The binder covers a mostly loop-built surface of its target, a bacterial RNA-binding S4 domain-containing protein. Parts of several helices and a little strand complete the site, which mixes aromatic, polar and charged side chains.

Target sequence: MKNKTRLDKLVVDLGIARSLERARALIMEGRIFVRGQRVDKAGSMVSPDEEILVKGADIPYVSRGGVKLEKAMEEFKIRAEGKTAIDVGASTGGFTDCLLKRGAERVYAVDVGYGQLDWSLRNDSRVINLEEKNIRYLKKEDIPKEADLAVIDVSFISLTKVIPKVMELLKSSGVIIALIKPQFEVGKGEVGKGGIVKNSEKHRAVLLKIVEFSEKHNLSVKGITKSPIRGQKGNKEFFLYLSKSKHGLDPEVIFETIDKLILNN

The binder is a nanobody, whose framework carries three variable loops, CDR1 to CDR3.

Starting sequence: QLQLVETGGGLVKPGGSLRLSCVVSGFTISNYEMAWVRQAPGKELEWVSSITSGGDRTYYEDSVKGRFTISTDNAKNTLYLQMSSLKPEDTAVYYCARLGHGDPPAYYWGQGTQVTVSS

Numbering runs sequentially along each chain and follows no antibody scheme. All structures and outcomes here are model predictions, so experiments might show something different. Each design makes its swaps in the incumbent, the best binder so far, and is compared with it.

## Design 1: D103E and A106L

What happens when D103E lengthens an acidic side chain in CDR3 and A106L enlarges a nonpolar one? The starting binder cannot be placed reliably on the target, so the partners of its Asp103 and Ala106 are unknown.

The design ranks lower and is dropped. Its placement is also uncertain, and neither swap can be blamed alone.

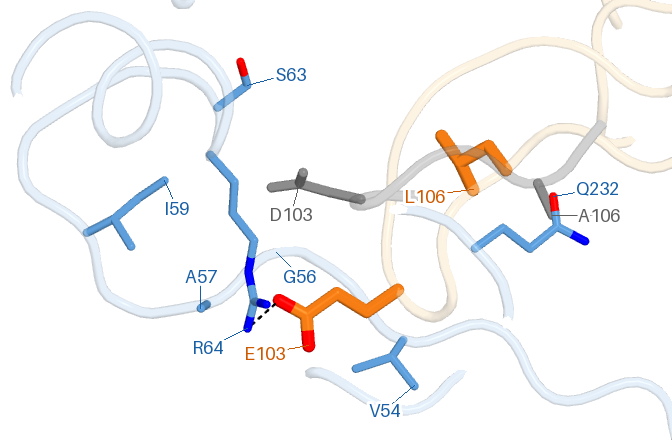
D103E and A106L near target Ser63, Arg64 and Gln232, with old side chains in gray, new ones in orange and target residues in blue. Here and below, any dashes link polar atoms that lie close in one sampled model; the text counts only contacts that most of the models share.

## Design 2: A106G

How does the binder fare when A106G removes the methyl group of its Ala106, which has no established contacts?

The swap is predicted to weaken binding, so alanine stays. No clear binding position emerges. Glycine may make CDR3 too flexible, though no contacts confirm this.

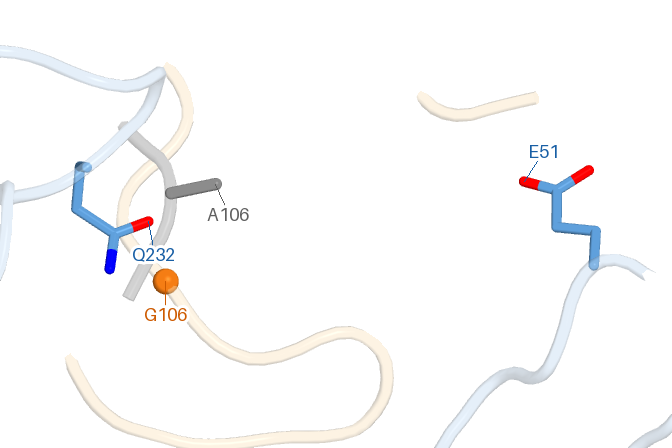
A106G beside target Glu51 and Gln232.

## Design 3: D103E and Y108P

What if D103E is paired with Y108P, trading a CDR3 aromatic ring for proline? Neither original residue has a dependable target partner.

Predicted affinity falls, and both swaps are discarded. The complex remains poorly defined, leaving the cause open.

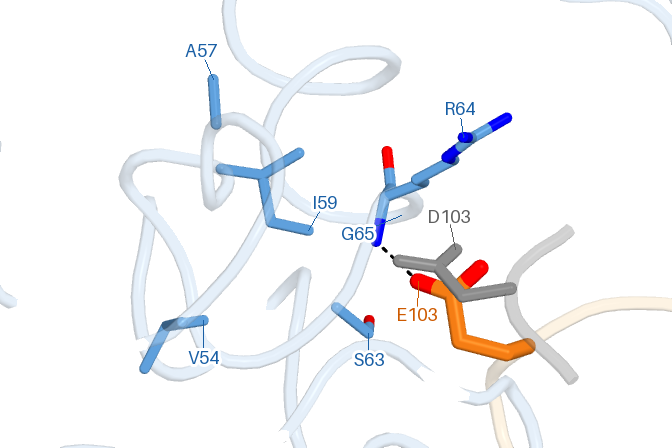
D103E near target Ile59, Ser63 and Arg64.

## Design 4: R57F

What does R57F do by replacing a positive charge in CDR2 with an aromatic ring? The contacts of binder Arg57 are undetermined at this stage.

The ranking is essentially unchanged, and arginine is retained. With neither binder settled on the target, the tie says little about this position.

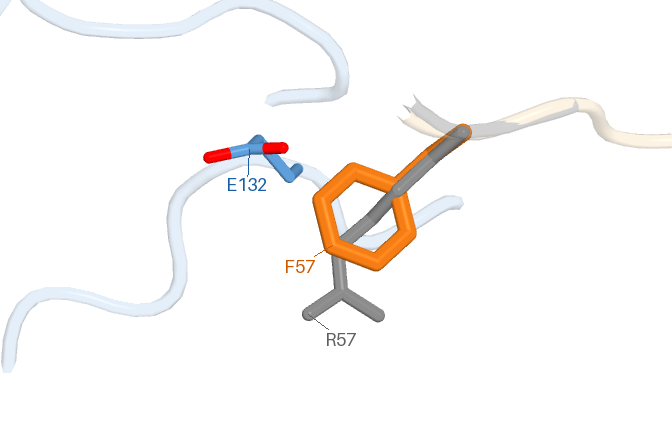
R57F near target Glu132, with the old binder laid onto the new pose.

## Design 5: Y107P

How does CDR3 respond to Y107P? Binder Tyr107 has no assignable contacts in the incumbent.

The swap is computed to be unfavorable, so the starting sequence stands. Proline removes a ring and restricts the backbone, but without a trustworthy placement neither effect can be tied to the result.

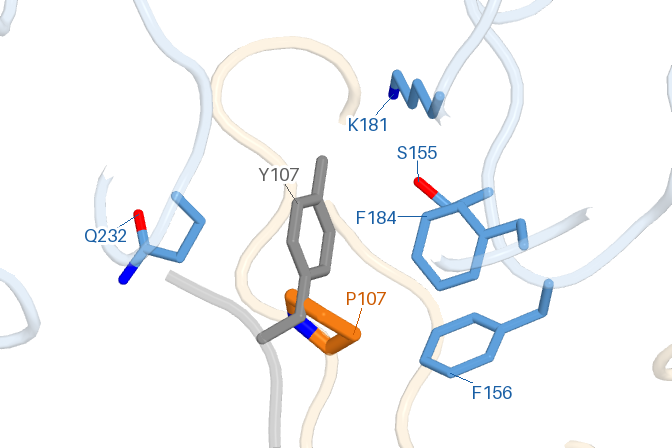
Y107P among target Phe156, Phe184 and Gln232.

## Design 6: E33Q

What follows when E33Q turns an acid in CDR1 into a neutral amide of similar size? Binder Glu33 has no identifiable partner.

This design ranks higher and becomes the incumbent. The binder now takes a defined position, with its Gln33 just grazing target Val112, Gly113, Tyr114 and Gln116. Such light contact suggests that the benefit lies in removing a negative charge, which may be costly to shield from water beside this uncharged loop.

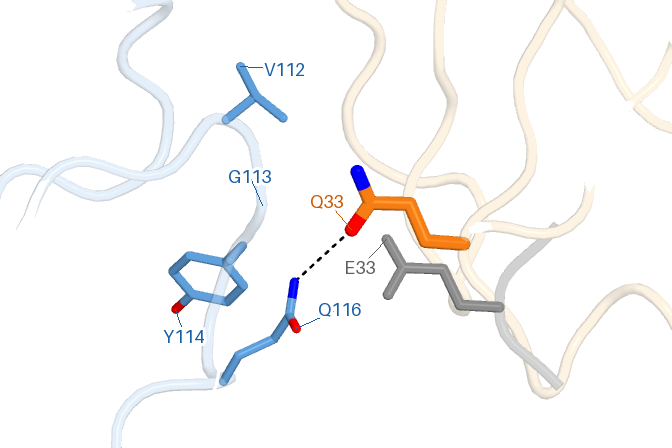
E33Q beside target Val112, Gly113, Tyr114 and Gln116.

## Design 7: Y107P with Gln33

What does Y107P do now that E33Q is in place? Binder Tyr107 rests against target Ser155, Phe156 and Phe184, hydrogen-bonds to Ser155, and uses its backbone to bond to target Gln232.

Predicted affinity falls steeply, and tyrosine stays. The proline variant has no settled position. It probably cannot replace the ring's packing, and it also lacks a backbone NH to donate a hydrogen bond.

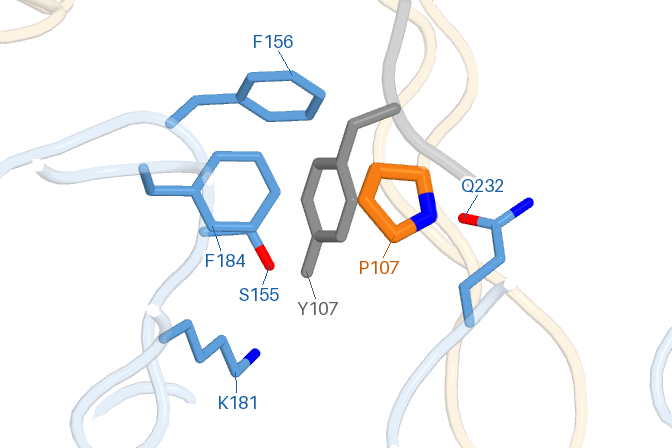
Y107P with target Ser155, Phe156, Phe184 and Gln232.

## Design 8: H101R

Binder His101, in CDR3, makes no consistent contact with the target. What comes of giving it a longer, positive side chain through H101R?

The design ranks far lower and is set aside. Its placement becomes unreliable, which no lost histidine contact explains. Arginine's charge or reach might disturb the loop.

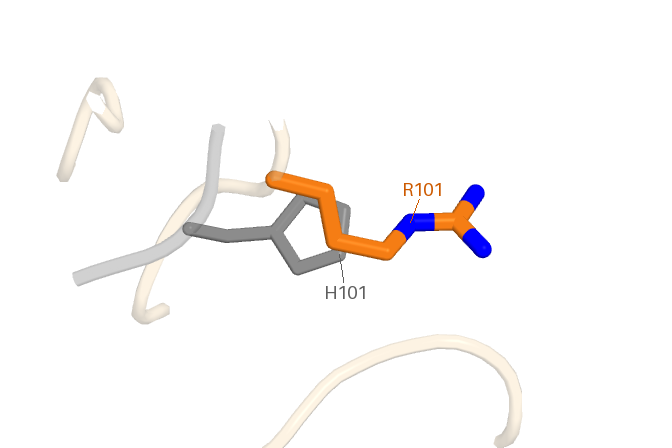
H101R, with no target residue close enough to be drawn.

## Design 9: L99I

Does branching matter at binder Leu99, a CDR3 residue lying against target Phe156? L99I moves the branch closer to the backbone.

Predicted affinity holds about level, and the incumbent keeps leucine. Isoleucine meets the same target ring, so the two isomers seem to offer comparable nonpolar surface.

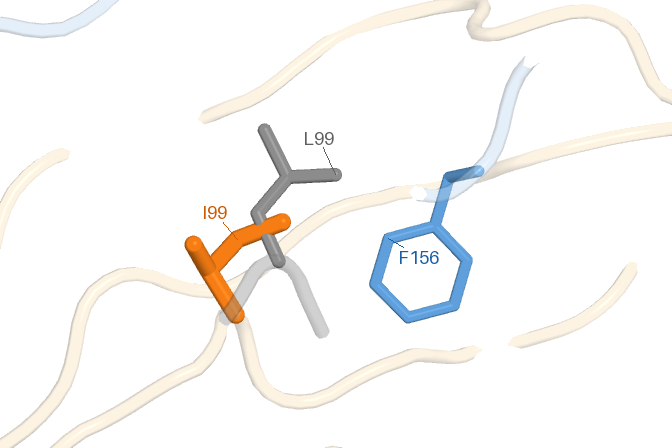
L99I beside target Phe156.

## Design 10: S53P and G100P

What is the effect of two prolines, S53P in CDR2 and G100P in CDR3? Neither binder Ser53 nor Gly100 touches the target consistently.

Together they are predicted to stabilize the complex, and both are carried forward. Binder Pro100 sits against target Ser155 and Phe156, while binder Pro53 finds no regular partner. Binder Tyr107 leaves Ser155 and hydrogen-bonds to target Gln183 instead. Added packing and stiffer loops are plausible reasons, but the credit cannot be divided between the swaps.

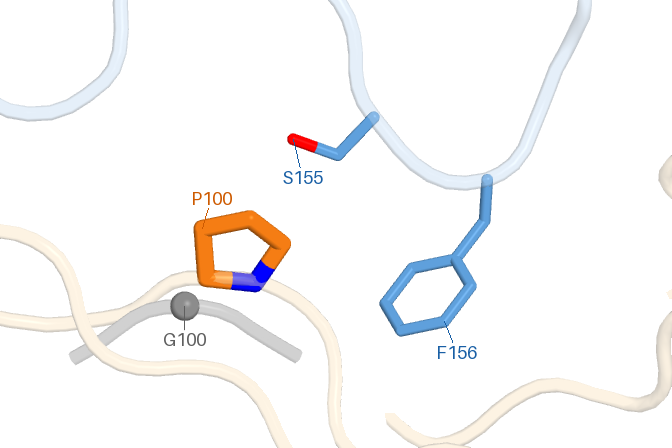
G100P next to target Ser155 and Phe156.

## Design 11: L99M

Binder Leu99 still leans on target Phe156. How does the longer, unbranched side chain of L99M compare?

The swap is predicted to strengthen binding and joins the incumbent. Methionine keeps the same partner, so the contacts alone do not explain the gain. Its flexibility and polarizable sulfur may suit the aromatic ring better than either leucine or isoleucine does.

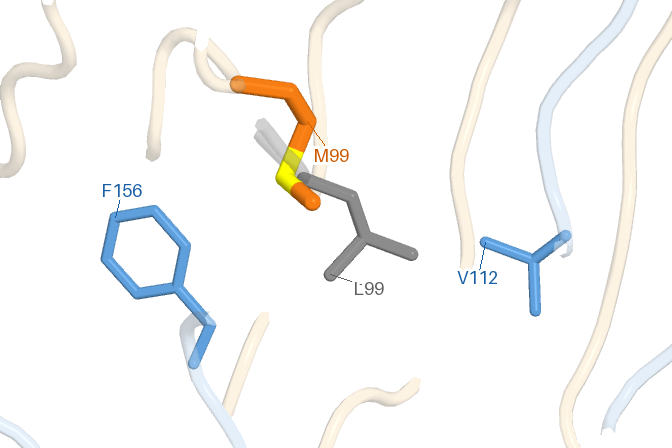
L99M with target Val112 and Phe156.

## Design 12: P100H

What happens when P100H puts a larger, polar ring where binder Pro100 meets target Ser155 and Phe156?

The change is computed to be strongly unfavorable, and proline remains. The variant can no longer be positioned with confidence. Since both glycine and proline allow a defined complex, histidine may simply be too bulky here.

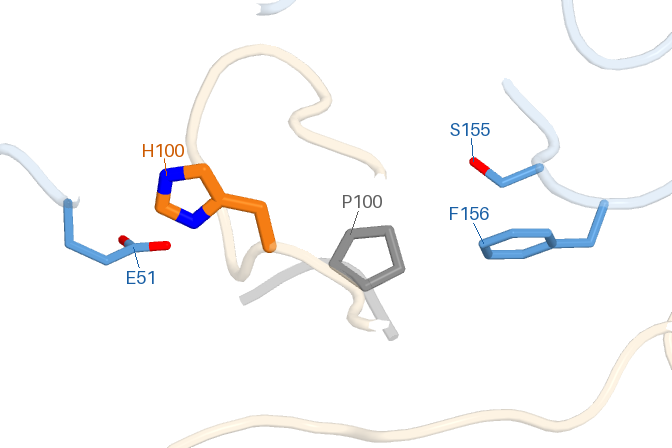
P100H near target Glu51, Ser155 and Phe156.

## Design 13: D103K

Binder Asp103 lies against target Ser63 and Arg64, forming a salt bridge with that arginine and a hydrogen bond to its backbone. What does reversing the charge with D103K do?

The design ranks far below the incumbent and is discarded. No dependable binding position survives. Lysine probably forfeits both polar interactions and is repelled by the arginine.

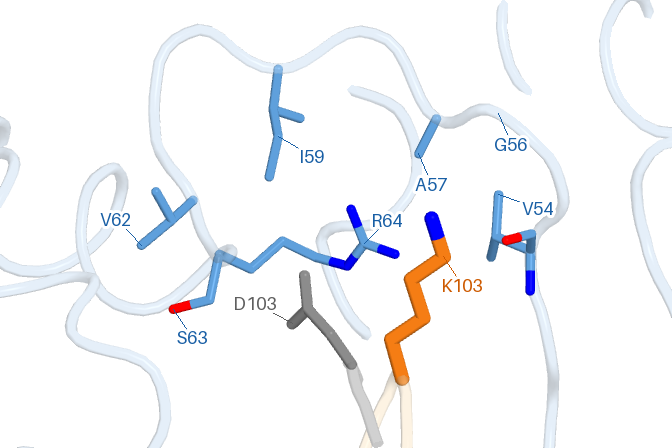
D103K near target Ser63 and Arg64, with the variant laid onto the earlier design's pose.

## Design 14: P104Q and Y108H

How do P104Q and Y108H act together? Binder Pro104 nestles against target Leu14 and Ile16, while binder Tyr108 only brushes target Asp49, Glu50, Glu51, Phe156 and Gln232.

The pair is predicted to destabilize the complex severely, and neither is kept. The binder's placement turns uncertain. A flexible, polar glutamine may be a poor match for proline's nonpolar partners, although Y108H could also contribute.

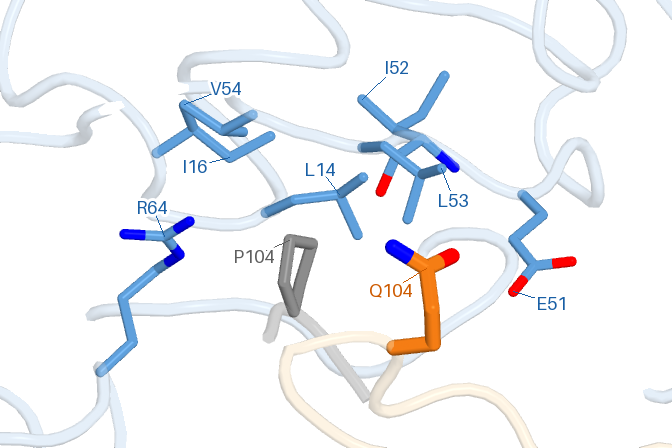
P104Q near target Leu14 and Ile16, with the variant laid onto the earlier design's pose.

## Design 15: D103W

What if D103W installs a large aromatic side chain in place of binder Asp103, the neighbor of target Ser63 and salt-bridge partner of target Arg64?

Predicted affinity falls sharply, so aspartate stays. Tryptophan touches Ser63 but loses Arg64, and the whole binder shifts. In its framework, Leu45 gives up a backbone hydrogen bond with target Ser158 and contact with target Phe184, while binder Glu61 loses its hydrogen bond to target Tyr137. Taken with D103K, this suggests that the aspartate helps anchor the binder's orientation.

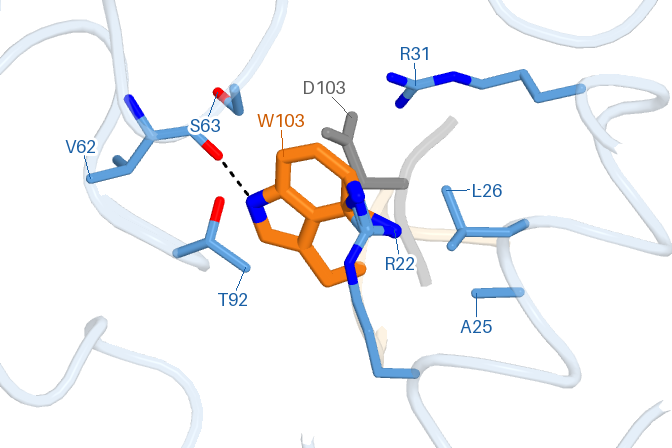
D103W among target Arg22, Leu26, Val62 and Ser63.

## Design 16: Y107F

What is the consequence of removing just a hydroxyl with Y107F? Binder Tyr107 fits against target Phe156, Phe184 and Gln232, with a side-chain hydrogen bond to target Gln183 and a backbone one to Gln232.

The swap is predicted to weaken binding and is not adopted. Phenylalanine preserves the packing and backbone bond, but touches Gln183 without hydrogen-bonding to it. The hydroxyl therefore appears to add something beyond the ring.

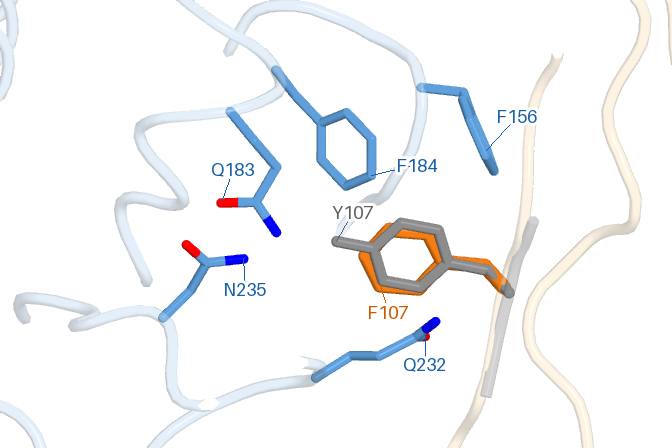
Y107F among target Phe156, Gln183, Phe184 and Gln232.

## Design 17: R57Y

Binder Arg57 now lies along target Tyr114 and Glu132, hydrogen-bonding to the first and forming a salt bridge with the second. How does R57Y fare?

It ranks much lower, leaving the incumbent in place. Tyrosine retains only packing against Glu132. Binder Trp47 gains contact with target Ile157, binder Thr52 meets Glu132, and binder Tyr59 moves its hydrogen bond from that glutamate's side chain to its backbone. Meanwhile target Ser158 loses its packing with binder Glu44 and its backbone bond with binder Leu45.

Losing the charge pair likely unsettles the wider interface. R57F may have made little difference because the starting binder had no settled interface to disrupt.

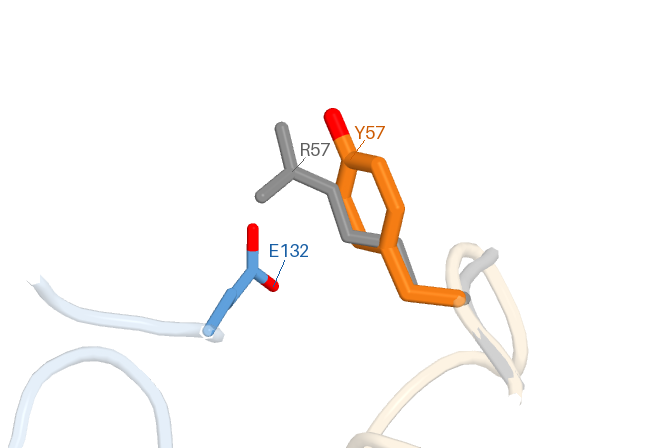
R57Y near target Glu132, with the old binder laid onto the new pose.

## The resulting binder

Design 11 is the best overall. With E33Q, S53P, L99M and G100P, it ranks far higher than the start and has a confidently predicted interface.

Final sequence: QLQLVETGGGLVKPGGSLRLSCVVSGFTISNYQMAWVRQAPGKELEWVSSITPGGDRTYYEDSVKGRFTISTDNAKNTLYLQMSSLKPEDTAVYYCARMPHGDPPAYYWGQGTQVTVSS

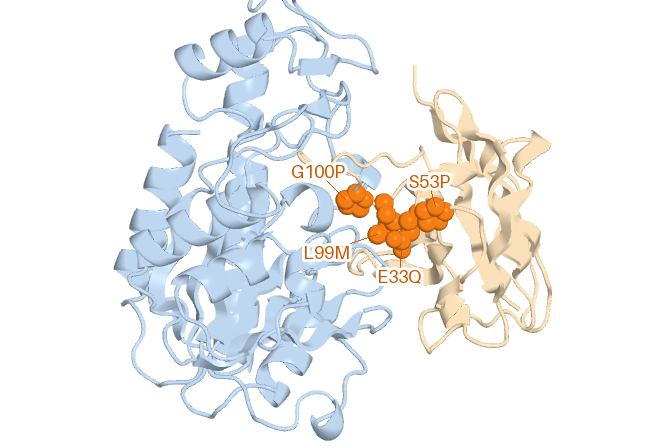
The whole final complex, with the target in pale blue, the binder in pale orange and side chains that differ from the start as orange spheres.

## What this target wants

The predictions favor a nonpolar enclosure for target Phe156, built from binder Ala97, Met99, Pro100 and Tyr107 together with framework Val37, Leu45 and Trp109. Methionine is preferred to leucine at binder position 99, and tyrosine at 107, where its hydroxyl reaches target Gln183. The prolines at 53 and 100 are supported as a pair.

Around this center, the predictions favor complementary polar groups: binder Asp103 opposite target Arg64, binder Arg57 opposite target Glu132, and a neutral binder Gln33, which hydrogen-bonds to target Gln116 in the final complex. Untested framework residues Glu46 and Glu61 add salt bridges to target Lys161 and Arg136, respectively.

The changes to avoid, as modelled, are those that break the charge pairs at binder positions 57 and 103, remove the ring or hydroxyl at 107, put histidine at 100 or arginine at 101, or combine P104Q with Y108H.